User: The target is the bacterial protein TonB.

Target sequence: MKALKVLLVFGFTYLLSGSLFSADKGYLEDGTTVVEVARVSFPAPEFPRRALRLGVEGTVRLEFDIAADGSVLDPYVVESNPPGVFDRNAIKAVRKALYEPPTYNGASVKVNNVQIDLTFKLD

Starting binder: NYEEAMKMKERLEEEFIKKFFEFDEDENGGSPNDKDKLKFQLYMQKIQYFQKYFKEYEEKEKQ

Predicted structure:
Amino acid sequence: MKALKVLLVFGFTYLLSGSLFSADKGYLEDGTTVVEVARVSFPAPEFPRRALRLGVEGTVRLEFDIAADGSVLDPYVVESNPPGVFDRNAIKAVRKALYEPPTYNGASVKVNNVQIDLTFKLD
Amino acid sequence: NYEEAMKMKERLEEEFIKKFFEFDEDENGGSPNDKDKLKFQLYMQKIQYFQKYFKEYEEKEKQ
Repeated sequence: MKALKVLLVFGFTYLLSGSLFSADKGYLEDGTTVVEVARVSFPAPEFPRRALRLGVEGTVRLEFDIAADGSVLDPYVVESNPPGVFDRNAIKAVRKALYEPPTYNGASVKVNNVQIDLTFKLD
Repeated sequence: NYEEAMKMKERLEEEFIKKFFEFDEDENGGSPNDKDKLKFQLYMQKIQYFQKYFKEYEEKEKQ
């Protein structure tokens, strides 16, 4: 009865536009033009056995390029905490990831310097 | 200060990695006990504290 006016004030739109739409992004060859990229598939990284048994969690920050066909190029670890524990498993996972072929102004493009964080958490 | 915090974080990271890869499960009966797991969790909490400090410091320098 009285709730219809609240729904028309864009309250619903505000809730939908929250942090649910965090996108990966990188740059064109000019180093300044931002291009958003979308994941098609990103396999879950394997949790290292020793870390699992010792109850160790961590994060790995990766940087890579995305080729015009959507494949991941030249991934490397920018930073990890703890260092050296999760790095290999993170790299292995991102090498198998696939993105939608990036476009800019209707043309196929390579996107550079995409950074993402991978979190290794235990339940 | 920033340089001292960085040296402390690096020292903690080195100690963590050494103990993590040197942990001898055979001497501990094949599985880490709760005391061992707590030790590694405390190391990680201290390292994460420094990581947050440096992230906040870097954000302030961009302003």

Advisor: All structures and outcomes here are computed predictions, not measurements.

User: What does the binder mutation N33L do in the first round?

Advisor: It comes out about level with the start, which remains the template. Position 33 is in helix 2, but neither version is placed reliably on TonB, so there are no contacts to compare.

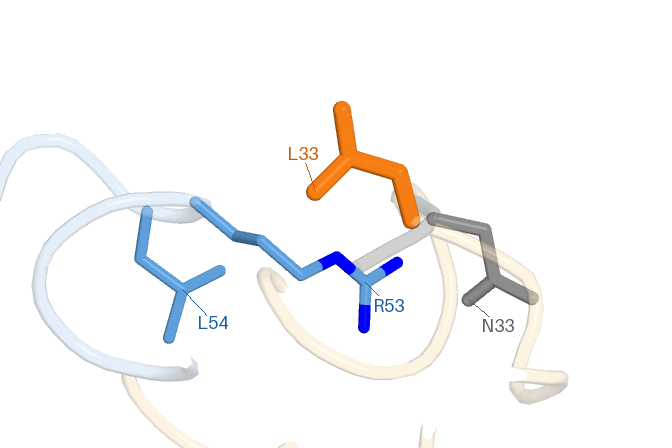
N33L near target R53 and L54, with the old binder overlaid on the new pose, the old side chain gray, the new orange and target residues blue. Only one of the repeated predictions is pictured each time, with dashes for its possible hydrogen bonds; the description keeps to bonds found in a majority of the models.

User: What about F21Y, E25D and Q41Y together?

Advisor: The prediction hardly moves, and none is kept. With these changes to helix 1, the loop and helix 2, respectively, the binder still has no settled position.

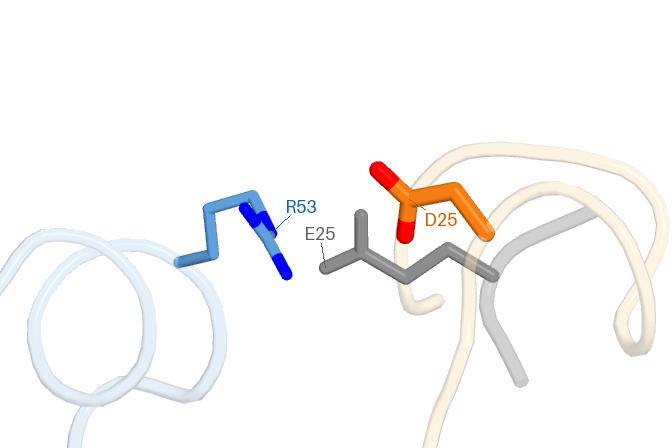
E25D, shown with target R53.

User: And I17L with E25M?

Advisor: This pair comes out ahead and becomes the template. The binder now has a defined placement, with L17 in helix 1 against target P83 and M25 in the loop against target R53 and L54. Methionine plausibly suits leucine and arginine's hydrocarbon stem better than glutamate does, though either mutation could account for the gain.

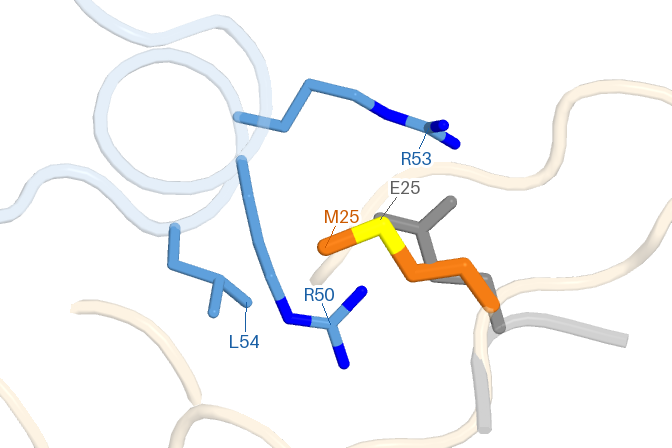
E25M with target R50, R53 and L54.

User: How does G29E fare?

Advisor: It is roughly a tie, so G29 stays. This loop glycine only grazes target R53, and glutamate finds no lasting partner despite its opposite charge. A close approach between two positive residues, binder K55 and target R61, also disappears without evident benefit.

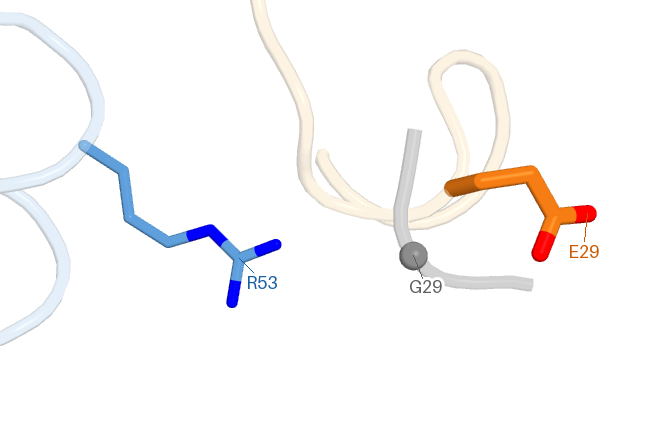
G29E, shown with target R53.

User: What happens with N33L and Q48N?

Advisor: They come out far ahead in the prediction, and both are carried forward. In helix 2, Q48 only brushes target N81, whereas the shorter N48 hydrogen-bonds to it. Position 33 has no stable contact before or after. A better-placed amide is thus the likelier explanation, although Q48N is not tested alone.

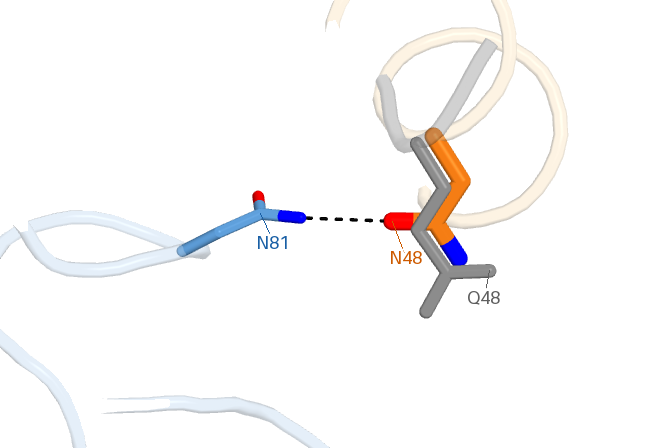
Q48N beside target N81.

User: What do F20Y, M25Y and N48H do?

Advisor: That variant falls far behind and is dropped. In the template, F20 in helix 1 nestles among target R50, A51, L54, V56 and V85, M25 lies along target R50, R53 and L54, and N48 bonds to target N81. The variant has no dependable placement. A hydroxyl in that largely nonpolar patch could be responsible, as could either new ring.

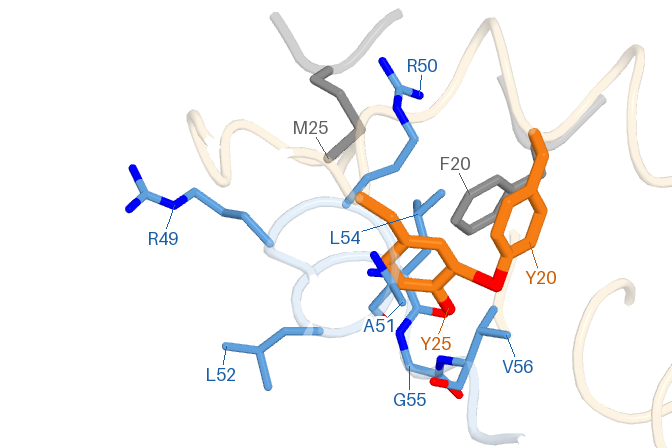
F20Y and M25Y overlaid on the template's pose, with target R49, R50, A51, L54 and V56 among the residues drawn.

User: How about F16M, G30D and N48T?

Advisor: These land far behind too, leaving the template unchanged. Binder F16 in helix 1 rests on target V56 and P82, loop G30 makes a backbone hydrogen bond to target R53, and N48 reaches target N81. The mutated binder no longer docks convincingly. Losing a ring, glycine's flexibility or the amide might each contribute.

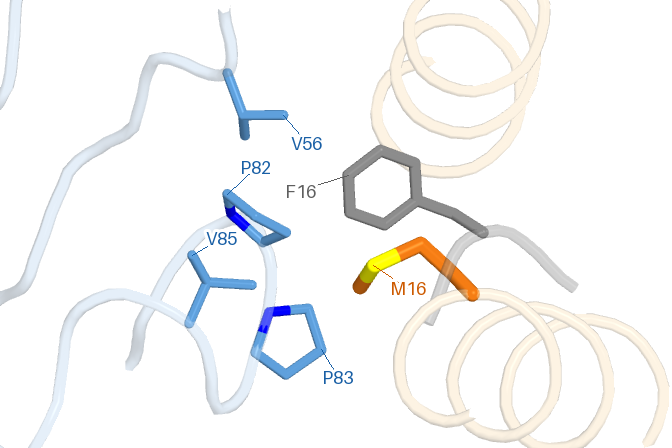
F16M with target V56, P82, P83 and V85.

User: What comes of F21Y, P32K and Y43L?

Advisor: The prediction puts them ahead, and all three join the template. Y21 keeps the ring's contact with target R50 and adds a hydrogen bond to the backbone of target G84. In helix 2, K32 gives up proline's contacts with target R53 and L54, while position 43 stays unengaged. Target R53 gains packing from binder F23 and a backbone hydrogen bond from binder E27, although binder M25 leaves target L54 and binder M44 leaves target N81. The benefit may lie in the hydroxyl or the rearranged loop.

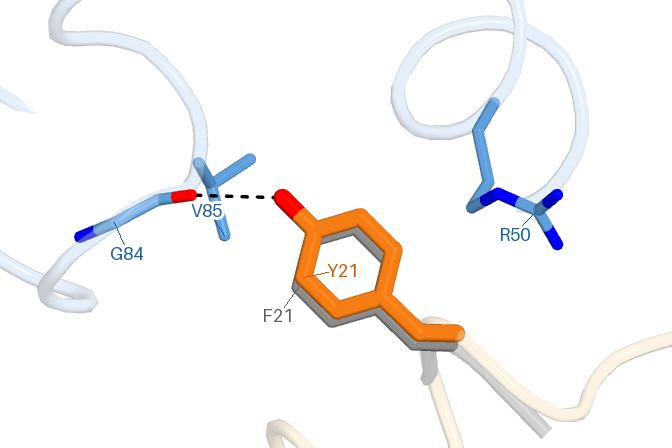
F21Y with target R50, G84 and V85.

User: And M25W with F40S?

Advisor: Together they come out far behind, so neither is kept. The template's M25 lies against target R49, R50 and R53, and its F40 in helix 2 covers target L54 and V56. The variant's placement is uncertain. Tryptophan may crowd the arginines, and serine is probably too small and polar to cover the hydrophobic patch.

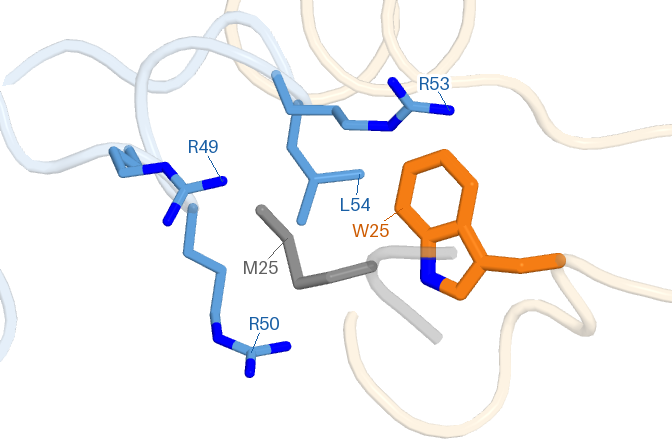
M25W overlaid on the template's pose, with target R49, R50, R53 and L54.

User: What does a round with E13R and F23Y give?

Advisor: It gives a design far behind the template, which stands. Position 13 in helix 1 touches target P83 either way. In the loop, Y23 retains the backbone hydrogen bond to target R50 and contact with target L54, but loses target R53. That loss may matter, though the charge reversal at 13 cannot be excluded.

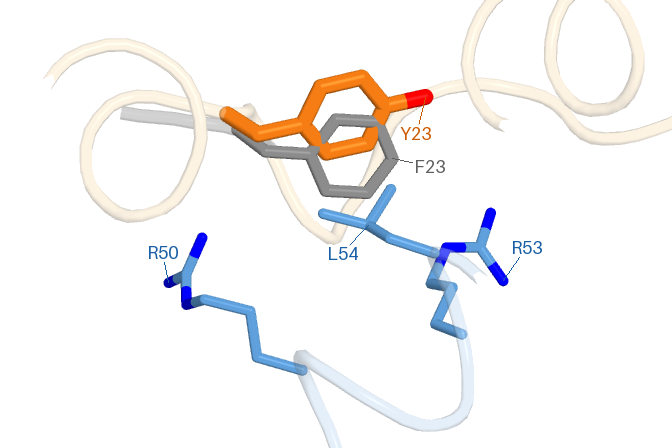
F23Y with target R50, R53 and L54.

User: How do D24P and D36A compare?

Advisor: They finish far behind and are discarded. Loop D24 has no persistent target contact, and D36 in helix 2 only skims target L54, yet the variant loses its defined placement. The contacts don't explain this. Proline might distort the loop, or the aspartates might support the binder's own shape.

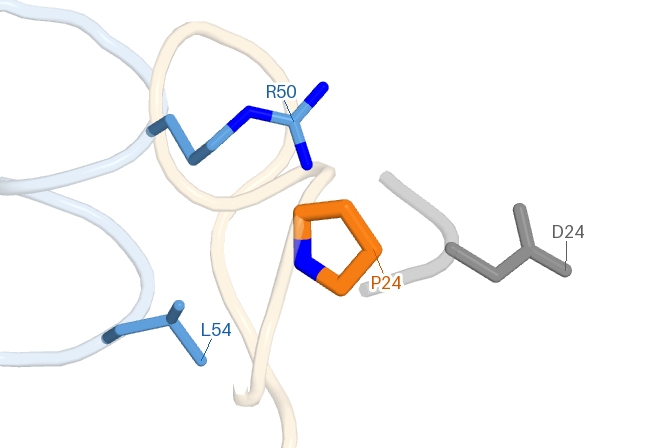
D24P overlaid on the template's pose, with target R50 and L54.

User: What about F20M alone?

Advisor: Methionine comes out behind, so F20 stays. M20 preserves the backbone hydrogen bond to target R50 and most of the packing, but misses target A51. Nearby, binder L17 shifts from target P83 to G84, and binder Y21 loses its bond to G84. New contacts from binder F16 to target V85 and binder M44 to target N81 do not compensate. The broad, rigid ring seems to fill this site better than a flexible chain.

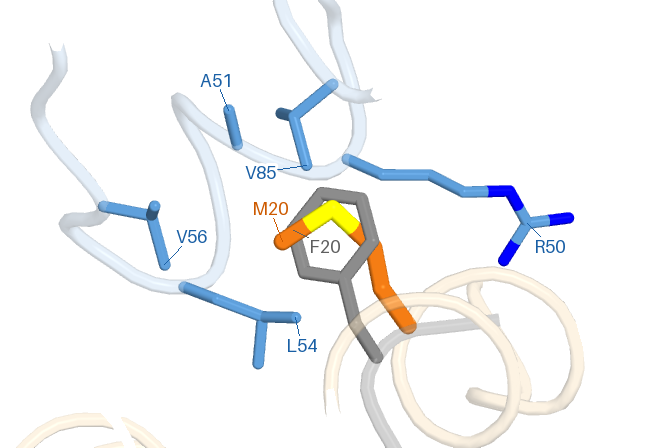
F20M among target R50, A51, L54, V56 and V85.

User: And F23L alone?

Advisor: It drops far behind in the prediction, and F23 is retained. Leucine keeps the backbone bond to target R50 and contact with target L54, but no longer lies against target R53, which also loses its backbone bond from binder E27. Tyrosine loses the same packing, suggesting that a plain phenyl ring fits this arginine particularly well.

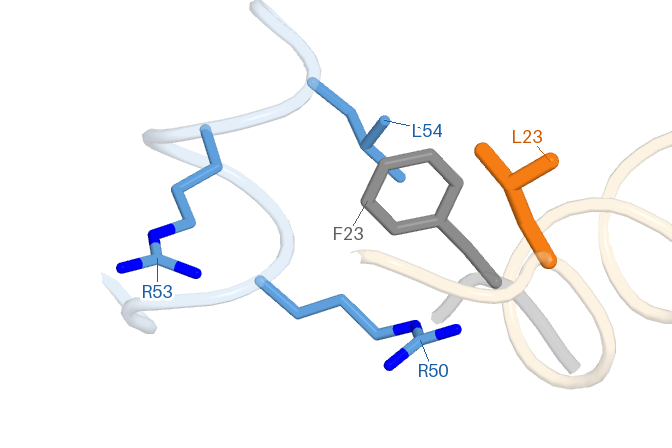
F23L with target R50, R53 and L54.

User: What follows from Y21L, D36N and M44E?

Advisor: The template stays, with this variant far behind. Beforehand, binder Y21 engages target R50 and G84, D36 grazes target L54, and M44 in helix 2 sits on target P82. Afterward, no placement is trustworthy. A charge beside nonpolar proline could be costly, but so could either other mutation.

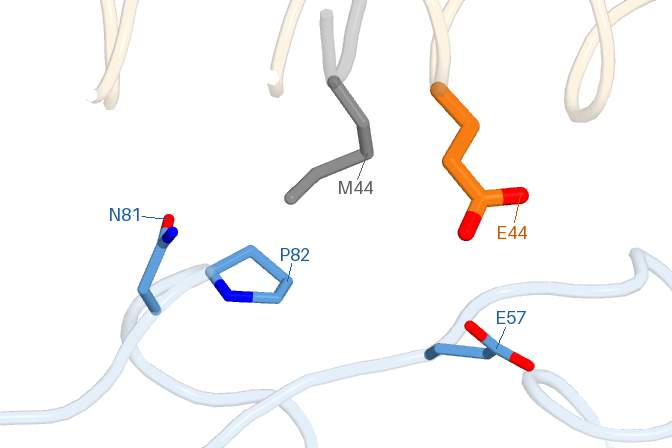
M44E overlaid on the template's pose, with target E57, N81 and P82.

User: What if D36N comes with K37A?

Advisor: This also comes out far behind and is set aside. The template's K37 in helix 2 leans on target L54, presumably through its hydrocarbon stem, while D36 just reaches it. The variant has no clear placement. Alanine may be too short to cover L54, although D36N could share the blame.

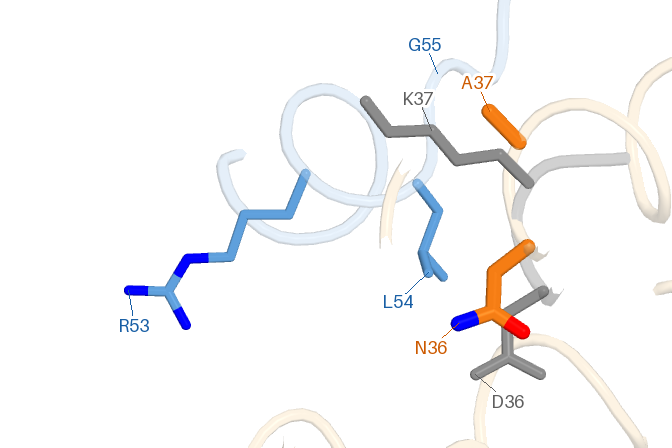
K37A and D36N with target R53, L54 and G55.

User: How about R11K, L17H and E27D?

Advisor: The result is about even, and none is adopted. In helix 1, position 11 remains unengaged, and H17 loses leucine's contact with target P83. Loop D27 keeps the backbone bond to target R53, which need not depend on side-chain length. Binder K55 gains a salt bridge with target E79 while binder Y21 loses its bond to target G84, so gains and losses may cancel.

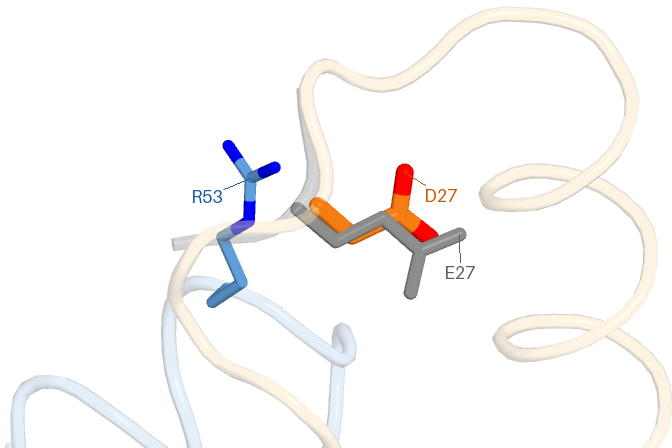
E27D beside target R53.

User: What does F40L do?

Advisor: Leucine comes out ahead and enters the template. It touches target L54 and V56, as phenylalanine does. Binder M25 gains a backbone hydrogen bond to target R53, while binder L17 leaves target P83 and binder Y21 loses its bond to target G84. A smaller side chain that is still hydrophobic may let the loop settle more snugly.

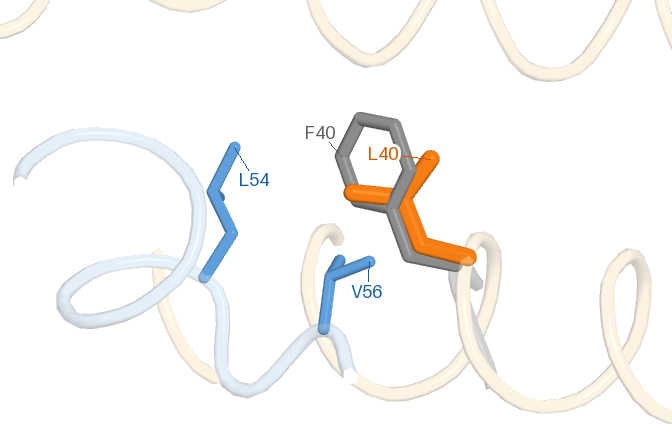
F40L with target L54 and V56.

User: And D36V?

Advisor: It makes little difference, so D36 stays. Both side chains only brush target L54, and binder F23 loses its packing on target R53. This suggests that neither aspartate at 36 nor that packing is indispensable, so the lost packing alone may not explain the setbacks involving position 23.

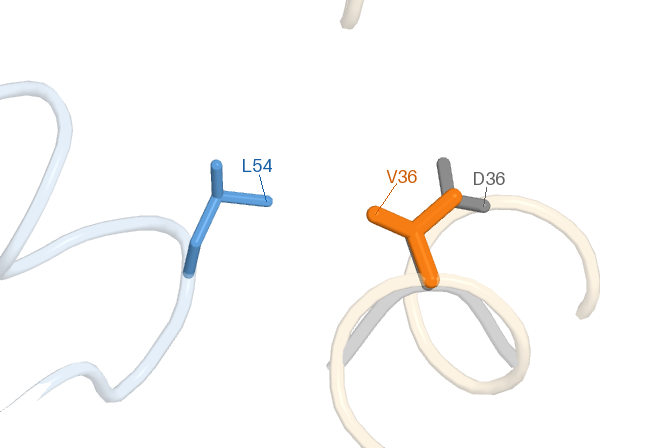
D36V beside target L54.

User: Which design is best overall?

Advisor: The template after F40L, which is far ahead of the start and has a confidently predicted interface. It carries I17L, F21Y, E25M, P32K, N33L, F40L, Y43L and Q48N.

Its sequence is: NYEEAMKMKERLEEEFLKKFYEFDMDENGGSKLDKDKLKLQLLMQKINYFQKYFKEYEEKEKQ

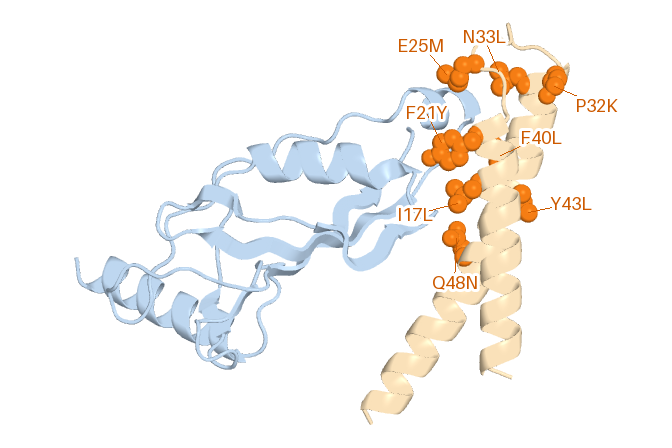
The whole final complex, with TonB pale blue, the binder pale orange and side chains that differ from the start as orange spheres.

User: What does this target want from a binder?

Advisor: The predictions favor hydrophobic cover over target A51, L54, V56, P82 and V85. On the binder, that means phenylalanine over methionine at 20 and leucine over phenylalanine at 40, supported by F16, M44 and K37. Along target R50 and R53, they favor phenylalanine at 23, with Y21 and M25 alongside and backbone hydrogen bonds from binder positions 20, 23, 25 and 27. At the polar edge, the binder's amides N48 and Q51 bond to target N81 and E79, respectively.

They argue against leucine at 23. More tentatively, since these mutations come in groups, they disfavor tyrosine at 20 or 23, large rings at 25, proline at 24, alanine at 37, polar or charged residues at 40 and 44, and replacing asparagine at 48.